# Editing a minibinder against a rice RNA helicase

The target is the helicase ATP-binding domain of DEAD-box ATP-dependent RNA helicase 28 from Oryza sativa subsp. japonica.

Target sequence: IPLALTGRDICGSAITGSGKTAAFSLPVLERLLFRPKRVPAIRVLILTPTRELAAQVHSMIEKLAQFTDIRCCLIVGGLSTKVQEVALRSMPDIVVATPGRIIDHLRNSLSVGLEDLAILILDEADRLLELGFSAEIQELIRMCPRRRQTMLFSATMTEEINELVTLSLNKPVRL

Starting binder sequence: DILKKMKKVFKEIKSSDGKDKDELKKELFKLMREFAKEIADDEGLSDKEFDMMVDMYQKFLKYLLRN

Co-folded model of the target and the binder:
Amino acid sequence: IPLALTGRDICGSAITGSGKTAAFSLPVLERLLFRPKRVPAIRVLILTPTRELAAQVHSMIEKLAQFTDIRCCLIVGGLSTKVQEVALRSMPDIVVATPGRIIDHLRNSLSVGLEDLAILILDEADRLLELGFSAEIQELIRMCPRRRQTMLFSATMTEEINELVTLSLNKPVRL
Amino acid sequence: DILKKMKKVFKEIKSSDGKDKDELKKELFKLMREFAKEIADDEGLSDKEFDMMVDMYQKFLKYLLRN
Repeated sequence: IPLALTGRDICGSAITGSGKTAAFSLPVLERLLFRPKRVPAIRVLILTPTRELAAQVHSMIEKLAQFTDIRCCLIVGGLSTKVQEVALRSMPDIVVATPGRIIDHLRNSLSVGLEDLAILILDEADRLLELGFSAEIQELIRMCPRRRQTMLFSATMTEEINELVTLSLNKPVRL
Repeated sequence: DILKKMKKVFKEIKSSDGKDKDELKKELFKLMREFAKEIADDEGLSDKEFDMMVDMYQKFLKYLLRN
């Protein structure tokens, strides 16, 4: 957890994952306290395999950030695309999303981009790949700046996960 | 409930005079521990994991209140 404050990429096992959401959320929020507020931008993207997990992560971040001006947006399937498009145009600091819906917005909106992204988080990465999001994740990685902090959390470290780690993380600290 | 109480106390700290701040901060950190306990119970945290979360959030709140 304190290692997230060093800016190093992180590859973590979800086996000790109780408190996982708070564990990555607090360092993210601390880093965002020092953001250049005069430049609104999406700076953190958190990918989860399901809308239920995304909602849980979003709820936790909102609770932890309640005393700040940090904005967090939930982008998942099954909710209004138009409402989400408006929310994304406001340039929230944090986007919590499922891969399919956020990719659709990025493809279809010229005003939404990841050029200023500082942190990418892949939560439950083994489930992300099991559900078939590999292509979407790779596309999202190509849309992100190379100079970013990437955190990947997975319950299992399959060969496919190790390939994703190699593709997306740089010299990660393994937890 | 706990979150609403925390928000109220936080606002009081920002508007308060010197000595009252110390007492209000003590109450905020007490409420923060209660909030952290709810998270620990919901997520099944070990005692060690709970302590780590409390330490992190306490540092975060202290920074927000450093003025």

Every structure here is computed rather than measured, so read each effect on binding as a prediction.

## Around the target's S18 and G19

What does L45M do in the loop between the binder's second and third helices?

Prediction: The variant ranks higher than the starting design and becomes the running best. Leucine and methionine both rest against target G19. Glycine has no side chain, and flexible methionine may settle over its exposed backbone more easily than branched leucine.

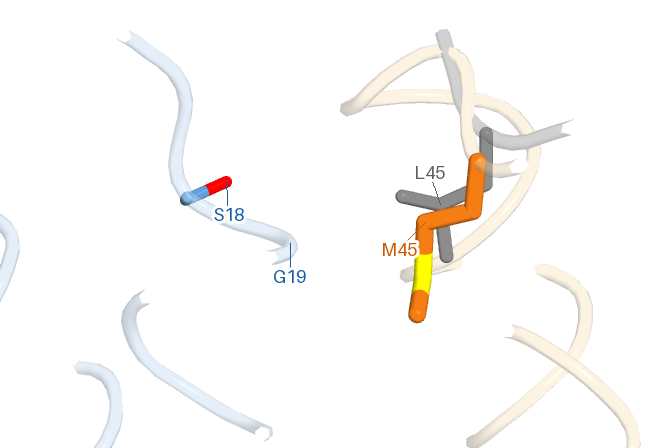
L45M beside target S18 and G19, with the old side chain in gray, the new one in orange and target residues in blue. The close-ups each come from a single predicted structure, whose polar contacts are dashed; only those that persist from model to model count as bonds in the text.

With M45 in place, does D51E in the binder's third helix matter?

Prediction: The ranking is about the same, and the edit is not kept. Neither acidic side chain has a lasting contact with the target, so the extra length appears to go unused.

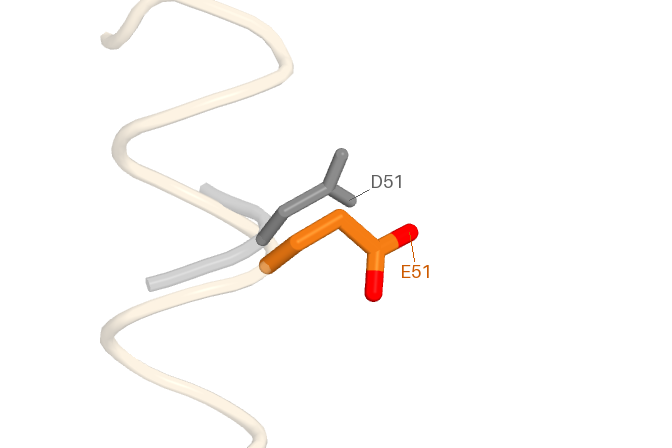
D51E, with no target residue near enough to draw.

What happens with F10M/E43R, in the binder's first and second helices?

Prediction: The pair is expected to hurt binding severely and is dropped. Beforehand, binder F10 lies against target F67, and binder E43 against target S18 and G19. Afterward, the binder cannot be placed reliably on the target. Losing the aromatic ring, reversing the charge or both could be responsible.

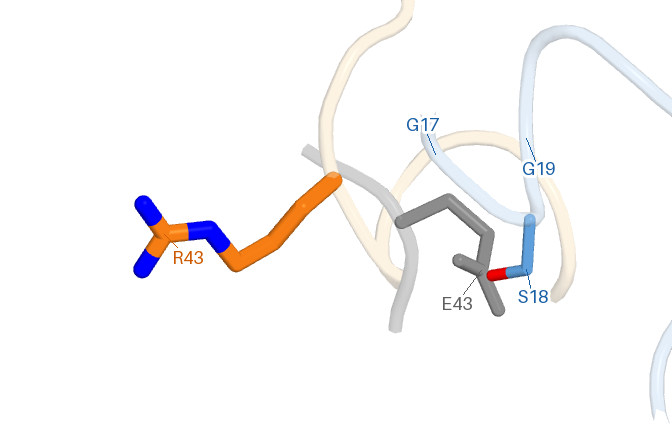
E43R with target G17, S18 and G19.

How does D42E, in the binder's second helix, fare?

Prediction: It ranks about level with the running best, so D42 stays. Neither residue steadily touches the target. The neighboring binder E43 gains a backbone-to-backbone hydrogen bond with target G19, without evident benefit.

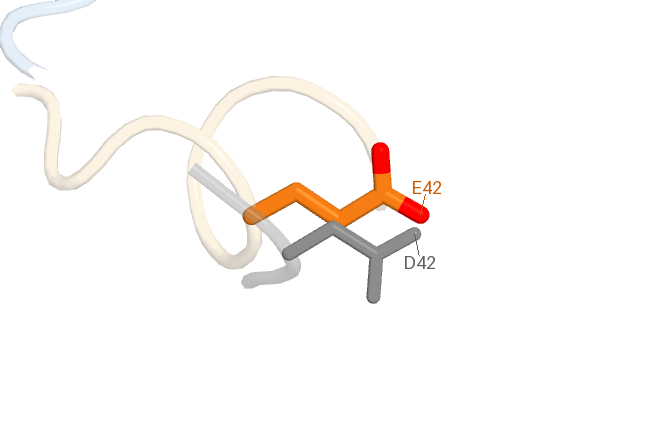
D42E, with no target residue within drawing range.

## The target's F67 and the helices nearby

What follows from K7V in the binder's first helix?

Prediction: This edit is predicted to weaken binding and is discarded. Lysine only grazes target Q66 and F67, whereas valine sits against both, but binder L64 loses its contact with target F67. The new packing may come at the expense of a more useful hydrophobic contact.

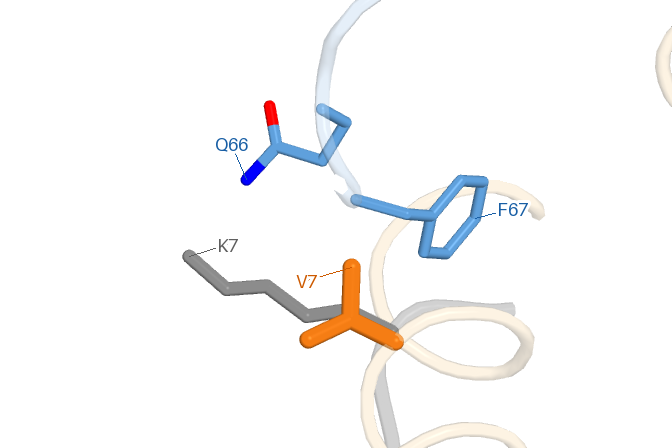
K7V next to target Q66 and F67.

How does the binder respond to F10M/I39V, in its first and second helices?

Prediction: The variant ranks lower and is set aside. Binder M10 still meets target F67 and binder V39 still meets target M60, but binder L64 again loses touch with target F67. Both replacements are smaller and may fill the interface less snugly, though their effects cannot be separated.

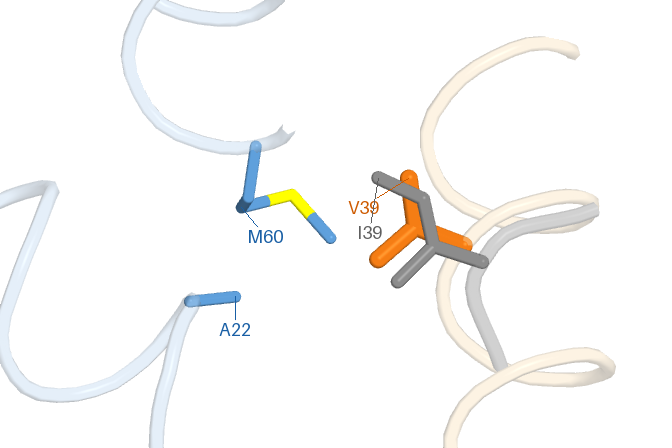
I39V with target A22 and M60.

What about K7R/Y57W, in the binder's first and third helices?

Prediction: Together they are predicted to diminish binding, and the running best stands. Arginine turns a glancing contact into a hydrogen bond with target Q66, and binder M53 gains contact with target A22. Tryptophan covers target L26 and L64 as tyrosine does, but here lacks tyrosine's hydrogen bond to the backbone of target L64. That loss may outweigh the gains, although this variant isolates neither edit.

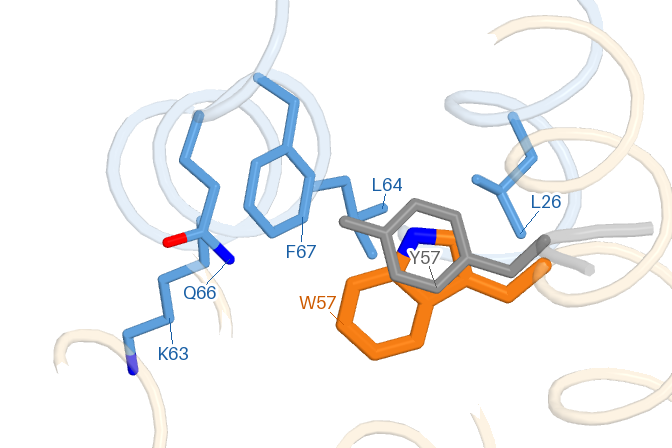
Y57W among target L26, K63, L64, Q66 and F67.

Where does M56I/Y63W, with both edits in the binder's third helix, rank?

Prediction: It ranks far lower and is not carried forward. In the running best, binder M56 touches target L26 and P27, while binder Y63 touches target L33 and F34. The variant has no dependable bound arrangement. Branching at 56 or a larger ring at 63 might disturb the fit, but no contacts are available to show it.

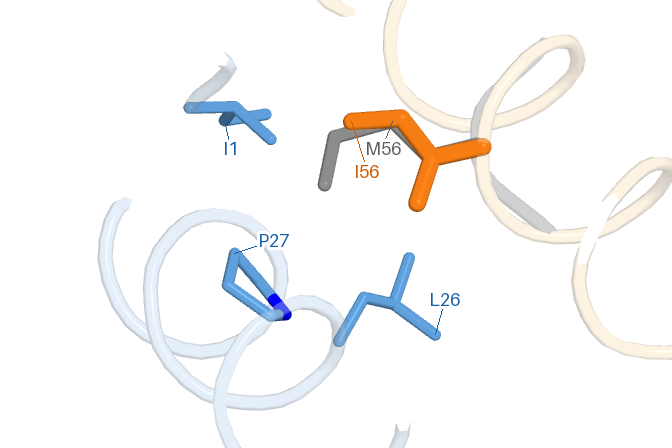
M56I with target I1, L26 and P27.

What is the effect of M45A/L61E, in the binder's loop and third helix?

Prediction: Binding is predicted to weaken sharply, so both edits are dropped. Binder M45 ordinarily rests on target G19 and binder L61 on target F67; with the edits, the binder's placement is uncertain. Alanine removes most of one side chain, and glutamate puts a charge where leucine meets an aromatic ring. Either could be costly.

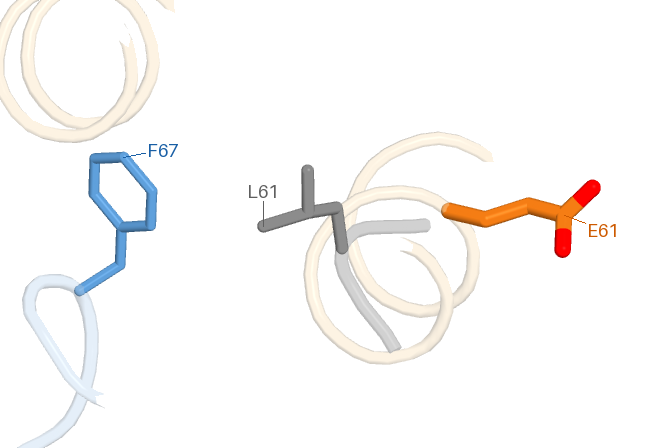
L61E near target F67, with the variant overlaid on the earlier design's pose.

What does L3Q/L28F do in the binder's first and second helices?

Prediction: The pair is predicted to boost binding greatly, and both edits join M45 in the running best. Binder position 3 trades packing against target K63 for a hydrogen bond with target Q66, a natural partner for another amide. At binder position 28, leucine has no steady target contact, but phenylalanine reaches target F67. The polar pairing and the added aromatic contact are both plausible contributors, and neither can take sole credit.

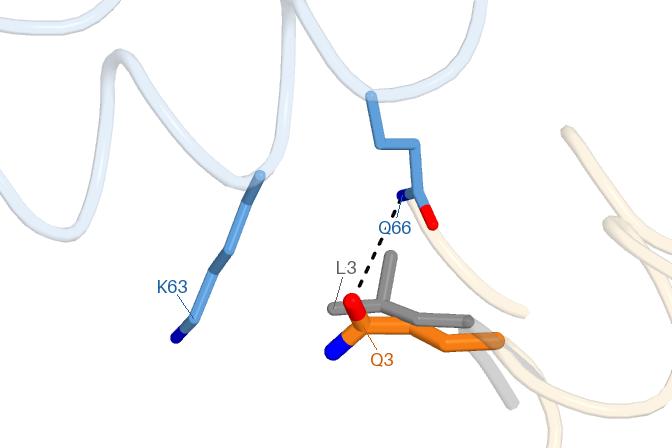
L3Q beside target K63 and Q66.

On this new background, does F10W in the binder's first helix make a difference?

Prediction: Expected binding is essentially unchanged, and F10 stays. Either ring lies against target F67, and binder E43 gains a contact with target G19. The site seems to accept a larger aromatic group without rewarding it.

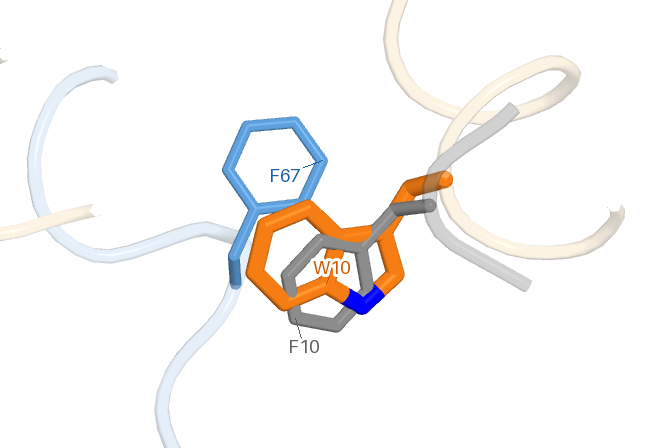
F10W with target F67.

## The target's M60 and K63, and the periphery

How does I39F, in the binder's second helix, compare?

Prediction: It is expected to hurt binding, so isoleucine remains. Both side chains touch target M60. Elsewhere, binder M53 gains target A22 while binder M52 loses target P2, suggesting that the bulkier ring shifts how the neighboring helix sits.

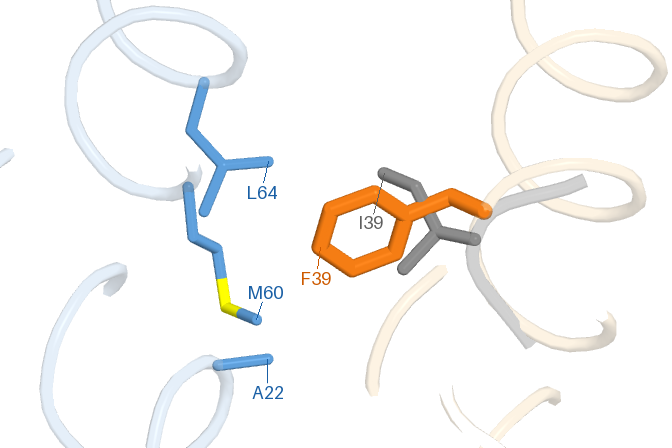
I39F among target A22, M60 and L64.

What comes of D20E/K48D, in the binder's second and third helices?

Prediction: The ranking hardly moves, and neither edit is kept. These positions make no sustained target contact before or after, which may explain why even a charge reversal at 48 has so little effect.

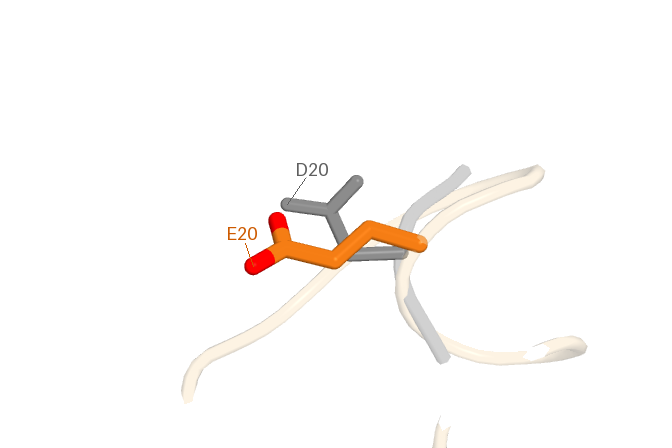
D20E, with no target residue close enough to show.

How does F10M/M52Q, in the binder's first and third helices, turn out?

Prediction: The variant ranks far lower and is discarded. Before the edits, binder F10 contacts target F67 and binder M52 contacts target P2; afterward, no trustworthy placement emerges. Polar glutamine may suit the proline ring poorly, but the loss of the aromatic ring at 10 could matter too.

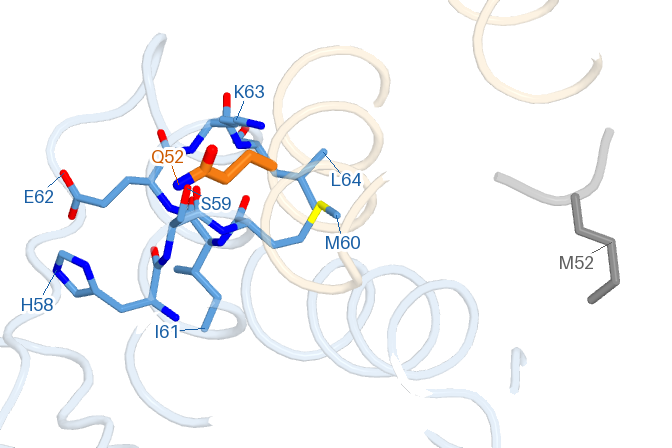
M52Q with target H58 through L64, the variant overlaid on the earlier design's pose.

Does F35M, in the binder's second helix, change anything?

Prediction: It ranks about the same, leaving F35 in place. Methionine lies along target K63 as phenylalanine does, and binder Q3 and I39 also come into contact with that lysine. Its long hydrocarbon stem can apparently accept either nonpolar partner.

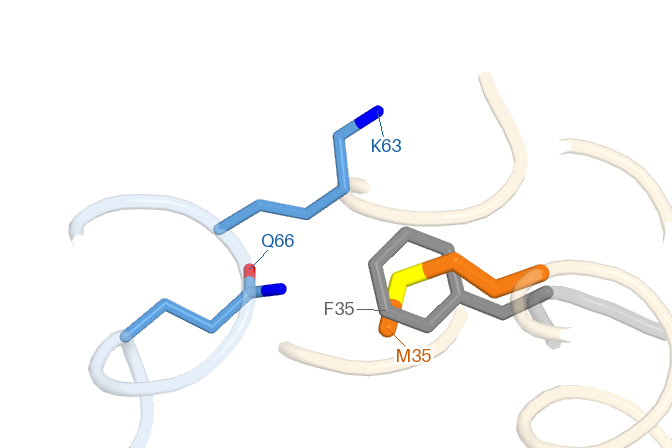
F35M beside target K63 and Q66.

## From the target's L26 to Q66

What results from F35Y/M56F, in the binder's second and third helices?

Prediction: This combination is predicted to diminish binding greatly and is dropped. Binder Y35 only brushes target K63 and Q66, where phenylalanine sits firmly against the lysine. Binder F56 keeps target L26 and P27 and adds L5 and E30, yet binder K7 loses target Q66 and binder M52 loses target P2. The added bulk may unseat other parts of the interface, though neither edit can be singled out.

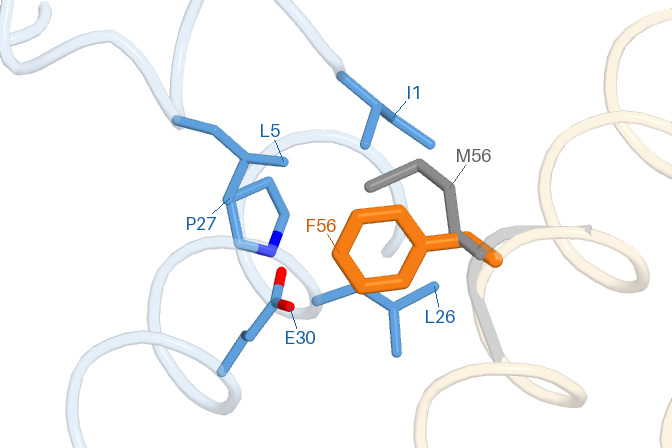
M56F among target I1, L5, L26, P27 and E30.

And M56Q/Y57W, side by side in the binder's third helix?

Prediction: The pair is predicted to strengthen binding, and both edits enter the running best. Glutamine keeps methionine's contact with target L26 but not P27. Tryptophan retains tyrosine's packing against target L26 and L64, and this time also the hydrogen bond to the backbone of target L64.

Elsewhere, binder I39, E49 and M53 gain contacts with target K63, G19 and A22, respectively. Binder Q3 loses its hydrogen bond to target Q66, binder K7 loses contact with the same residue, and binder M52 leaves target P2. Since Y57W also appears in a lower-ranking variant, its value may depend on neighbors that let the ring's NH reach the target backbone.

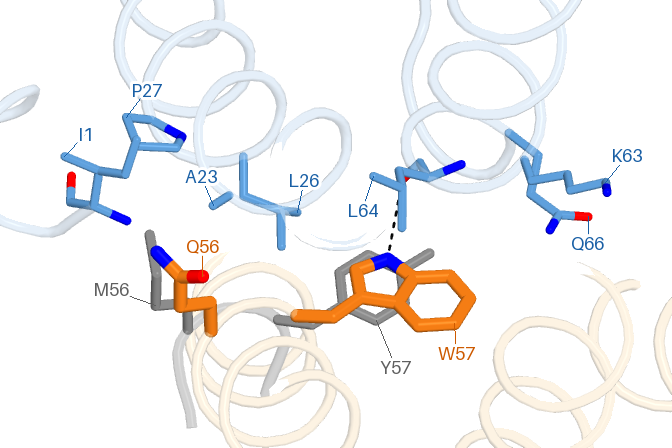
M56Q/Y57W with target I1, A23, L26, P27, K63, L64 and Q66.

What does K7R, in the binder's first helix, do on its own here?

Prediction: Little change in binding is expected, and K7 stays. Arginine keeps lysine's contact with target F67 and adds a hydrogen bond to target Q66, as does binder Q3. Such bonds may bring little net gain when they merely replace bonds to water.

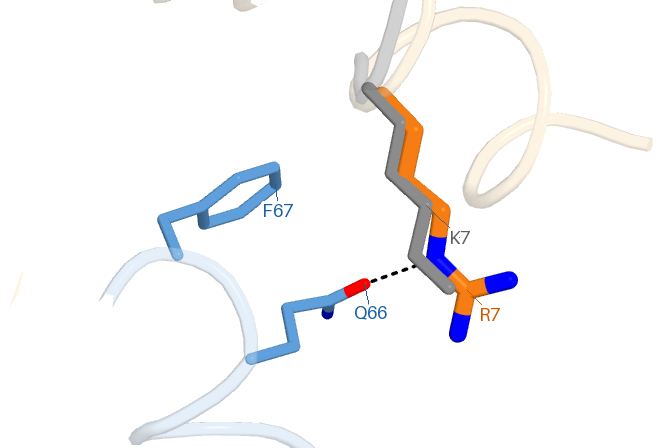
K7R next to target Q66 and F67.

## The interface as a whole

The best design overall carries L3Q/L28F/L45M/M56Q/Y57W. It ranks far higher than the start, and its interface is modeled with confidence.

Final binder sequence: DIQKKMKKVFKEIKSSDGKDKDELKKEFFKLMREFAKEIADDEGMSDKEFDMMVDQWQKFLKYLLRN

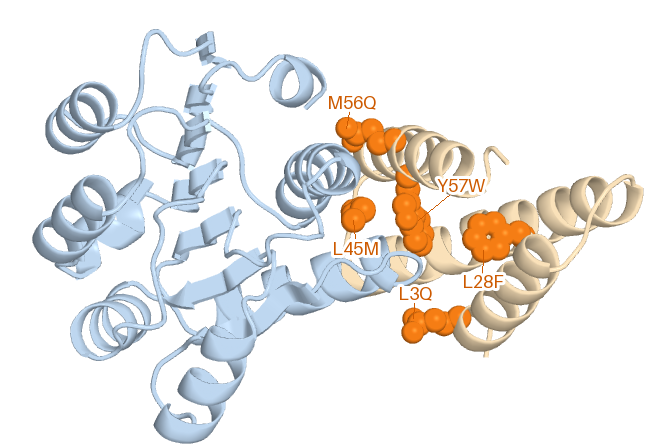
The whole final complex, with the target in pale blue, the binder in pale orange and side chains that differ from the start as orange spheres.

The predictions favor surrounding target F67 with nonpolar groups, supplied by binder M6, F10, F28, L61 and L64, with K7 alongside. Position 10 accepts phenylalanine or tryptophan, and position 7 suits a long lysine or arginine. Phenylalanine at 28 is favored together with glutamine at 3, which faces target Q66.

Along the binder's third helix, the favored pairing is Q56 with W57, whose ring covers target L26 and L64 while donating a hydrogen bond to the backbone. Aromatic residues continue this face: binder F60 meets target L29, E30, L33 and T68, and binder Y63 meets target L33 and F34, although neither is tested alone.

Toward the binder's loop, the predictions favor phenylalanine or methionine at 35 against target K63, medium-sized isoleucine at 39 against target M60, and methionine at 45 over target S18 and G19, with binder E43 retained beside it.

The single edits to avoid, by these predictions, are K7V and I39F. F10M, F35Y, I39V, E43R, M45A, M52Q, M56I, M56F, L61E and Y63W also warrant caution, though each appears only in lower-ranking pairs. Edits at binder positions 20, 42, 48 and 51, which lack steady target contacts, make little difference. Overall, the predictions favor side chains that fit alongside their neighbors and preserve the nonpolar packing around target F67.